Supplementary Note: Sequential replacements in a 70-residue minibinder against an Hpt domain protein

The target is an Hpt domain protein from Sphingomonas dokdonensis; the sequence shown may be one domain of it.

Target sequence: MIVSSPSSDDQAPLPTDAKLSIALGVPSYHSAAGHDAWITGEEDRAELTAFFTRWLPPDLAALERLADAFGRPAVEQLTVSLREELRGALAALSRGDLPDGHKLSGLAGTLGFAAASEAWRDADKACGIDDARRTSRTAIVAITHWLESAGQPTLASGSSLESAG

Starting binder, the first parent sequence: MQVIEISEEEFIKTRAFFKKFLPPEDEKKLKPALAWLEEKMKKVKKDDDFYAFLKVLYNIVKRLLEEEKS

Here is the predicted structure of the unmutated complex.
């Protein structure tokens, strides 16, 4: 880990900000690859709803069950760790490196992010890298949402307490 | 096609707001969404990528409200 990593000055755009790449005014189909989301401005109600729903987390019931079983602080640490690993993997892809997809697949699957787990399992060579990017961004967003809205993660101020849940 | 980049935080907050006010069939919530967009756009620099994102959403919601007007 203590490797002087980057020769690096430029090939990596800006992965550290967890930025979301959105295409505006997309011509229909060929732009699915490489972007996290797209919106044309011509959406009807169903399409606008789908735009936001596409980025809803997958079922977070697994995180909730883990939190019930092991305590929320422990699960929060696991989700923060997964998020850091996914961010690092996305940064590696931007540099042209191939991350350890098997490890990422295991971590994501353990926390219930099945789509990311499957995508990283298949991204070992080349097919599926776009799926791994997309599902990793979705997982990062879902983790951040879970940490800020459903529970009392490390940063929210809340005291939103649920009954036994 | 224009490609923008917005932060994860900006997107999550926008989605969380719209999730409260854009459930599938609740048309009465488009007016609050439009008002939120107007207020937010006043606080964001017009040359910022986030402004461009909000502007597209604003145009969509405004058009949808006009389609609802009887």
């Amino acid at each position: 880990m203590i490797v002087s990593s980057p020769s690096s000055d430029d090939q990596a755009p800006l992965p550290t900000d967890a930025k979301l790449s959105i295409a505006l005014g997309v011509p229909s189909y060929h732009s699915a690859a490489g972007h996290d989301a797209w919106i044309t401005g011509e959406e009807d109600r169903a399409e606008l709803t789908a735009f936001f729903t596409r980025w809803l987390p997958p079922d977070l019931a697994a995180l909730e069950r883990l939190a019930d079983a092991f305590g929320r602080p422990a699960v929060e640490q696991l989700t923060v760790s997964l998020r850091e690993e996914l961010r690092g993997a996305l940064a590696a892809l931007s540099r042209g490196d191939l991350p350890d997809g098997h490890k990422l697949s295991g971590l994501a699957g353990t926390l219930g992010f099945a789509a990311a787990s499957e995508a990283w399992r298949d991204a070992d060579k080349a097919c599926g890298i776009d799926d791994a990017r997309r599902t990793s961004r979705t997982a990062i967003v879902a983790i951040t949402h879970w940490l800020e809205s459903a529970g009392q993660p490390t940063l929210a101020s809340g005291s939103s307490l649920e009954s036994a849940g | 096609m224009q490609v923008i980049e917005i932060s994860e935080e900006e997107f999550i907050k926008t989605r969380a707001f719209f999730k409260k006010f854009l459930p599938p069939e609740d048309e009465k919530k488009l007016k609050p969404a439009l008002a939120w967009l107007e207020e937010k756009m006043k606080k964001v620099k017009k040359d910022d990528d986030f402004y461009a994102f909000l502007k597209v959403l604003y145009n969509i919601v405004k058009r949808l409200l006009e389609e609802e007007k009887s």

All structures here are computed rather than measured, and each effect on binding is likewise a computational estimate, drawn from how a structure prediction model judges the interface.

1. The first mutant carries I6E in strand 1 and L30D in helix 2. This form of the binder is predicted to grip the target far less tightly, so the parent sequence is retained. In the parent, Ile6 pairs backbone to backbone with the target's Leu20 and rests against its Ile22, while Leu30 lies against the target's Arg45. The model places neither new side chain reliably. Glu6 probably suits the apolar surface at Ile22 poorly, but the two replacements are not separated.

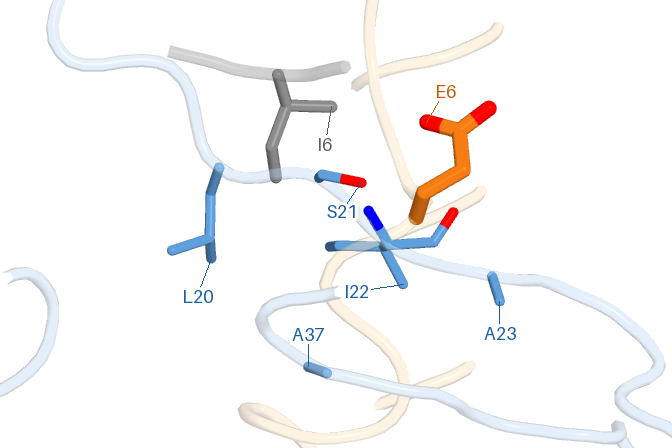
Close-up of I6E laid onto the earlier pose, old side chain gray, new one orange, with target residues including Leu20 and Ile22 in blue. Only one of the repeated predictions is pictured each time, with dashes for its possible hydrogen bonds; some don't hold up in repeat predictions, and the text doesn't count them.

2. The second mutant carries I6V alone. Put simply, this replacement is predicted to make the binder stick to the target just as before, and the parent sequence is unchanged. Val6 keeps both the backbone pairing with the target's Leu20 and the contact with its Ile22. Valine is smaller than isoleucine but equally apolar, which probably explains the tolerance.

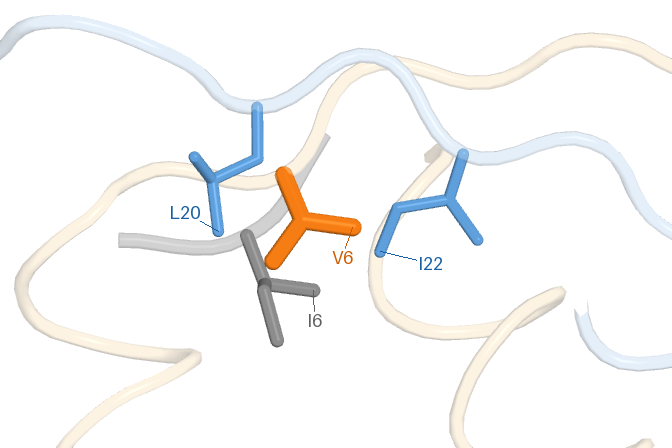
Close-up of I6V with the target's Leu20 and Ile22.

3. The next mutant combines Q2F and V3A, both in strand 1. Versus the parent sequence, it is predicted to bind equally well, and it is not carried forward. Phe2 retains the backbone pairing and the side-chain contact that Gln2 makes with the target's Leu24. Val3 lies against the target's His35; Ala3 has only light contact there and with Ser21, Ile22 and Ala23. The preserved backbone pairing may account for the small effect.

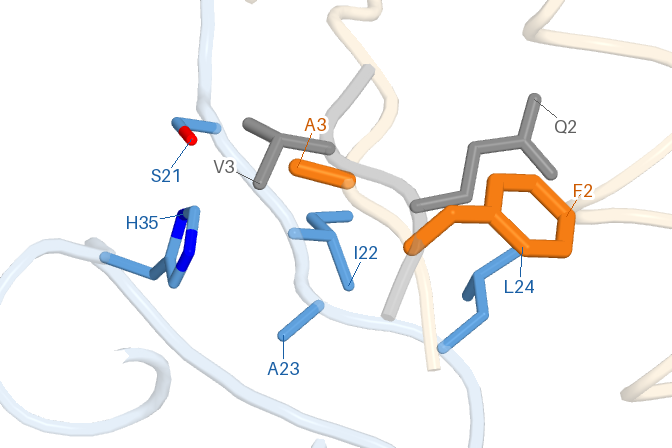
Close-up of Q2F and V3A with target residues including Leu24 and His35.

4. This mutant combines R15Y in helix 1 with L57I in helix 3. The change is predicted to help binding, and the mutant becomes the new parent sequence. Arg15 lies against the target's Phe52, Trp55 and Leu56, and its side chain hydrogen-bonds to the backbone of Trp55. Tyr15 gives up that bond, keeps the three contacts and adds Pro57. Ile57 keeps Leu57's contact with Phe52 and adds the target's Ile39. An aromatic ring plausibly suits the apolar surface facing position 15, but the gain cannot be divided between the replacements.

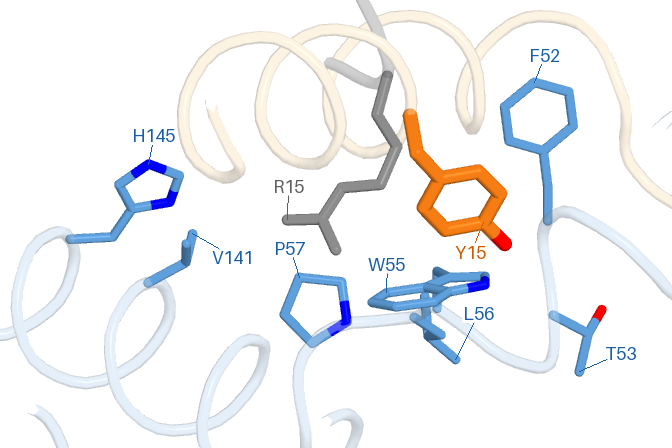
Close-up of R15Y with target residues including Phe52, Trp55, Leu56 and Pro57.

5. Two helix 3 replacements, A52F and I60M, are made together. This form of the binder is predicted to grip the target less tightly, and the parent sequence stays in place. Ala52 touches the target's Leu24 only lightly, and Phe52 of the binder finds no steady contact at all. Ile60 rests against the target's Ile39, Gly41, Glu43 and Leu48; Met60 keeps Ile39 and Leu48 but exchanges the others for Asp44 and Glu47. The binder's Glu27 also loses its contact with Arg45. Which replacement is responsible remains open.

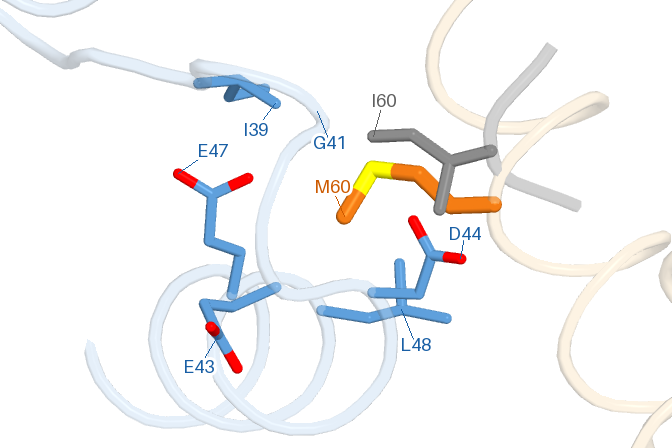
Close-up of I60M with target residues including Ile39, Gly41, Glu43 and Leu48.

6. The next mutant carries M1Y, at the start of strand 1. Put simply, this replacement is predicted to make the binder stick to the target less tightly, and it is not adopted. Met1 lies against the target's Ala23 and Pro27. Tyr1 keeps Ala23 but trades Pro27 for Gly25 and Val26, while the binder's Leu22 loses the target's Leu48. These contacts do not clearly explain the loss.

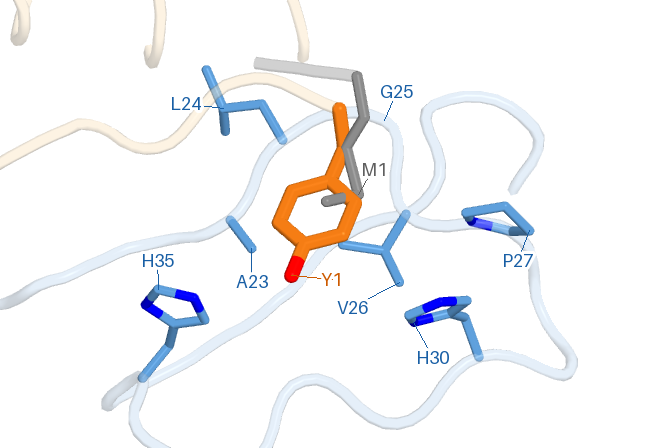
Close-up of M1Y with target residues including Ala23, Gly25, Val26 and Pro27.

7. This mutant pairs Y15F in helix 1 with P24E in a loop. Versus the parent sequence, it is predicted to bind equally well, so the parent is kept. Phe15 still covers the target's Phe52 and Trp55 and gains Phe51, but loses Leu56 and Pro57. Pro24 rests against the target's Thr49, whereas Glu24 is only loosely near Arg45. The result is consistent with position 15 needing an aromatic ring more than a hydroxyl group.

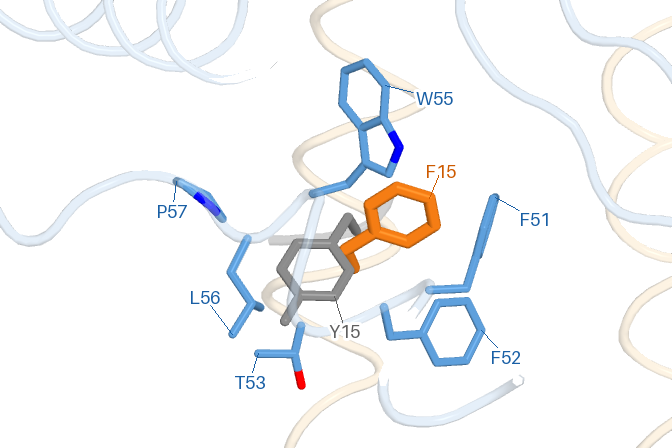
Close-up of Y15F with target residues including Phe51, Phe52 and Trp55.

8. A single replacement, E8Y, is made at the start of helix 1. The change is predicted to help binding, and this mutant becomes the new parent sequence. Glu8 forms a salt bridge with the target's Arg137. Tyr8 gives that up, lies against Leu20, Pro57 and Val141, and hydrogen-bonds through its side chain to the backbone of Trp55; its own backbone pairs with that of Ala18. A large side chain that is partly apolar and partly polar probably suits this mixed surface better than a small acid.

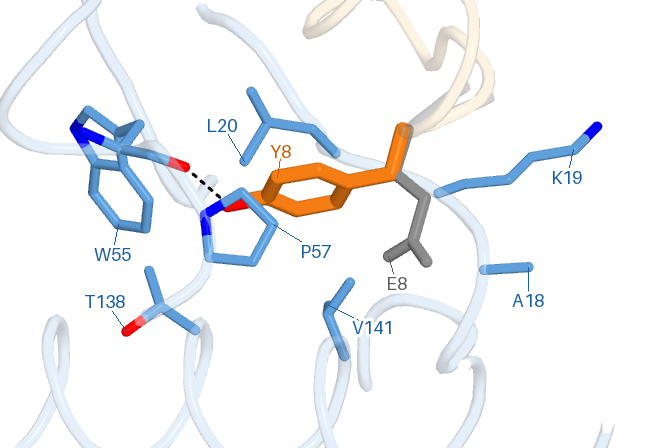
Close-up of E8Y, the old binder laid onto the new pose, with target residues including Trp55, Pro57 and Val141.

9. The next mutant combines L22W in a loop with I57M in helix 3. This form of the binder is predicted to grip the target just as tightly, and the parent sequence does not change. Trp22 keeps Leu22's contact with the target's Leu48 and adds contact and a hydrogen bond with Thr49. Met57 keeps Phe52 and reaches Ile39 and Leu48. Meanwhile, Tyr8 loses its backbone pairing with Ala18 and shifts towards Pro58, Leu60 and Ala142, which may offset the added contacts.

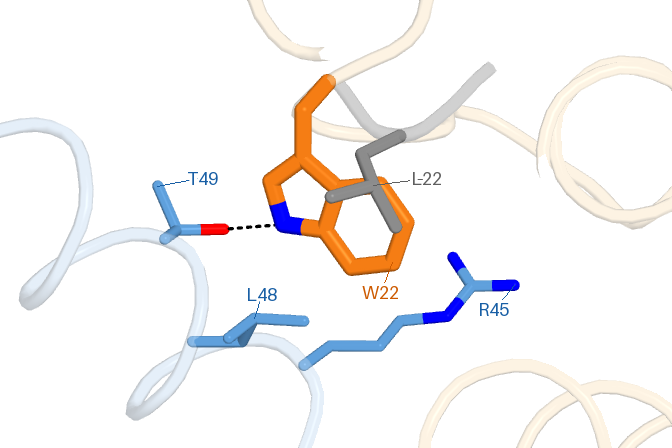
Close-up of L22W with the target's Arg45, Leu48 and Thr49.

10. This mutant carries F53V, in helix 3. Put simply, this replacement is predicted to make the binder stick to the target less tightly, and Phe53 is retained in the parent sequence. Phe53 lies against the target's Ile22, Phe51 and Phe52. Val53 has only slight contact with Ile22 and Leu24, and the binder's Phe11 also leaves Phe51 and Phe52. Valine is probably too small to replace the aromatic contacts.

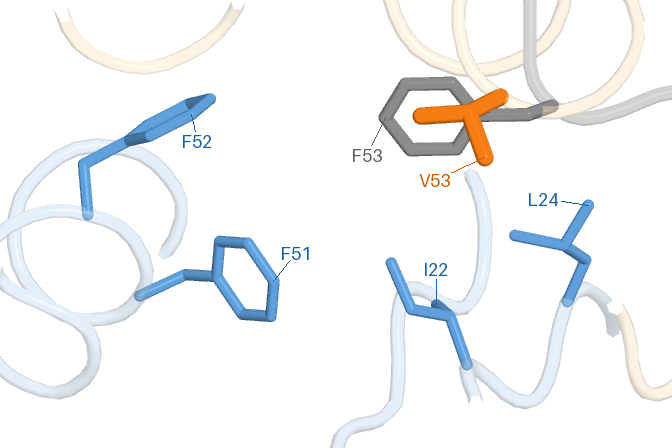
Close-up of F53V with the target's Ile22, Leu24, Phe51 and Phe52.

11. Three replacements are combined: M1S in strand 1, F11M in helix 1 and V56A in helix 3. Versus the parent sequence, this mutant is predicted to bind better, and it becomes the new parent. Ser1 gives up Met1's contacts with the target's Ala23 and Pro27 and only grazes Leu24. Met11 keeps Phe52 and Trp55, drops Leu20 and Phe51, and gains Pro57. Ala56 keeps Leu24 but loses Ile39. The contacts do not show why the smaller side chains at positions 1 and 56 are acceptable, nor which replacement brings the gain.

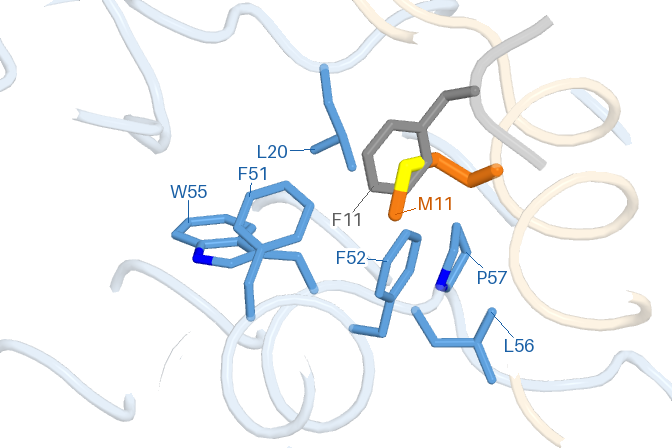
Close-up of F11M with target residues including Phe51, Phe52, Trp55 and Pro57.

12. The next mutant combines I6L in strand 1 with F18Y in helix 1. The change is predicted to be neutral for binding, and the parent sequence is kept. Leu6 preserves the backbone pairing with the target's Leu20 and the contact with Ile22. Tyr18 stays against Phe52, as Phe18 does, and adds a hydrogen bond to Thr53. Both replacements probably pass because they conserve apolar or aromatic character.

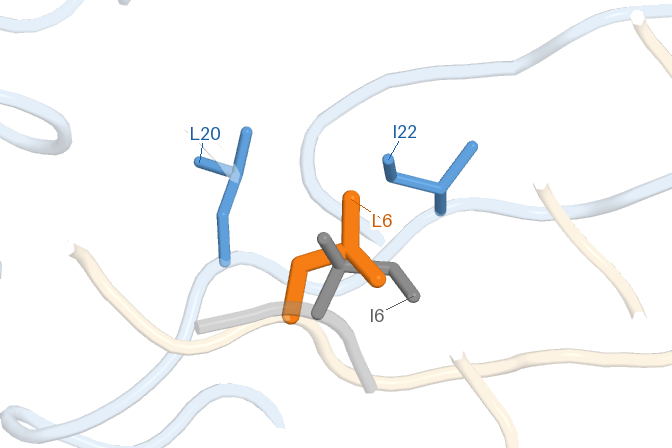
Close-up of I6L with the target's Leu20 and Ile22.

13. This mutant pairs Y8R in helix 1 with E27V in a loop. This form of the binder is predicted to grip the target just as tightly, and it is not carried forward. Arg8 keeps all of Tyr8's contacts, with the target's Pro57, Leu60, Ala142 and His145, as well as the side-chain hydrogen bond to the backbone of Pro58, and adds one to His145. Residue 27 touches Arg45 only lightly in either form. Arginine, also long and polar at its tip, seems able to stand in for tyrosine.

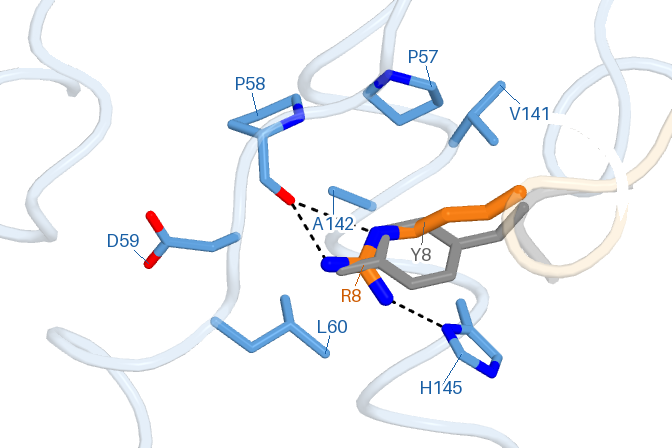
Close-up of Y8R with target residues including Pro57, Pro58, Leu60 and His145.

14. I4V in strand 1 is made together with A52E in helix 3. Put simply, these replacements are predicted to make the binder stick to the target just as before, and the parent sequence stands. Val4 keeps the backbone pairing with the target's Ile22 and the contacts with Ile22 and Leu24. Glu52, like Ala52, only skims Leu24, so its charge probably matters little.

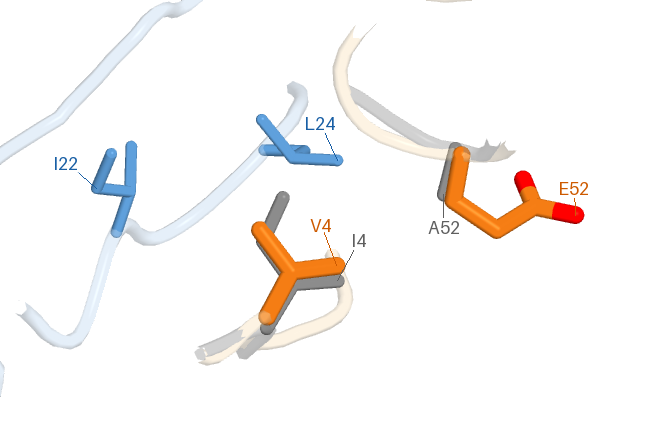
Close-up of I4V and A52E with the target's Ile22 and Leu24.

15. Three replacements are made together: S7N and E27I in loops, and I12L in helix 1. Versus the parent sequence, this mutant is predicted to bind far worse, and it is set aside. Asn7 has looser contact with the target's Lys19 than Ser7 does, and Leu12 loses Ile12's contact with Leu56. Ile27 gains contact with Arg45, but the binder's Arg63 loses its contact and hydrogen bond with Glu42. These changes look too modest to explain so large a drop, and no single replacement can be blamed.

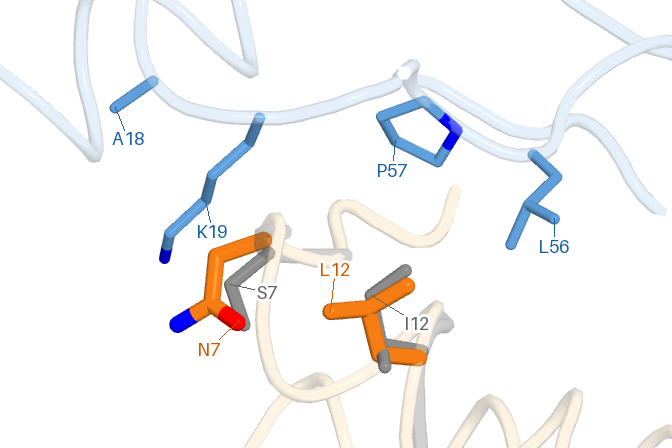
Close-up of I12L and S7N with the target's Ala18, Lys19, Leu56 and Pro57.

16. The last mutant carries S7K, in the loop before helix 1. The change is predicted to hurt binding, and the parent sequence is retained. Ser7 rests against the target's Lys19; Lys7 has only light contact with Lys19 and Ala18. Two positive charges so close together probably repel. Tyr8 also shifts, regaining its backbone pairing with Ala18 but losing Pro58, Leu60 and Ala142.

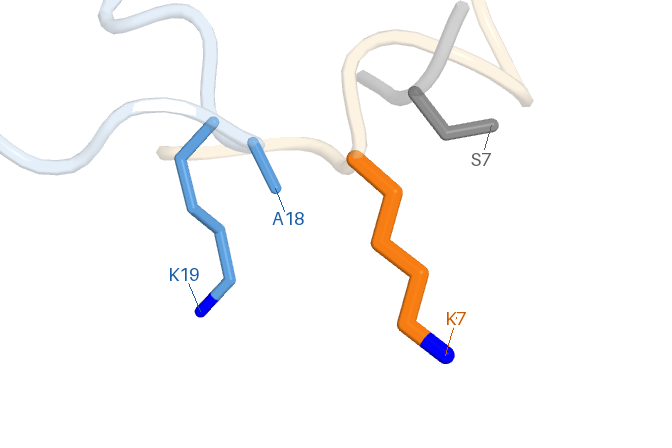
Close-up of S7K with the target's Ala18 and Lys19.

The best design overall is therefore the mutant of paragraph 11, which unites R15Y, L57I, E8Y, M1S, F11M and V56A. It is predicted to bind far better than the starting binder.

Final binder: SQVIEISYEEMIKTYAFFKKFLPPEDEKKLKPALAWLEEKMKKVKKDDDFYAFLKAIYNIVKRLLEEEKS

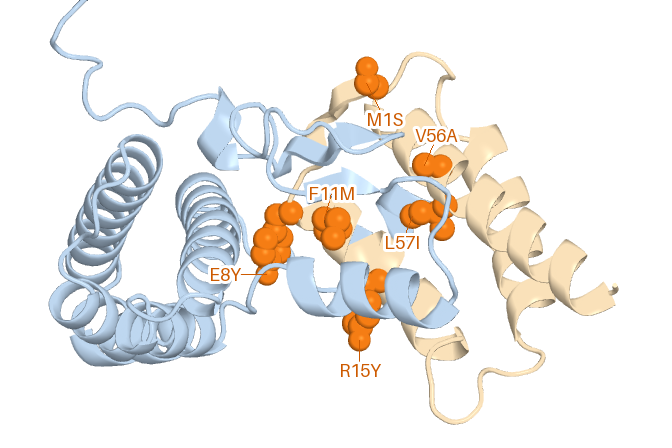
The whole final complex, target pale blue and binder pale orange, with side chains that differ from the start as orange spheres.

What the predictions favor for this target is an apolar binder surface with a few well-placed polar groups. In strand 1, positions 4 and 6 pair with the target's Ile22 and Leu20 and accept aliphatic side chains; an acid at position 6 is suspect, though tested only alongside L30D. Position 8 favors a long side chain that combines apolar contact with hydrogen bonding: tyrosine surpasses glutamate, and arginine appears equivalent. Around the target's Phe52 and Trp55, position 15 suits an aromatic ring, position 18 accepts phenylalanine or tyrosine, and position 11 accepts methionine. Phe53 is best kept, since valine alone weakens predicted binding. Position 57 tolerates several apolar side chains. Arg63, never varied, hydrogen-bonds to the backbone of the target's Gly41, Glu42 and Glu43 and merits keeping. The predictions advise against tyrosine at position 1 and against lysine at position 7, beside the target's Lys19. I60M and I12L also call for caution, although each is seen only in a weaker combination.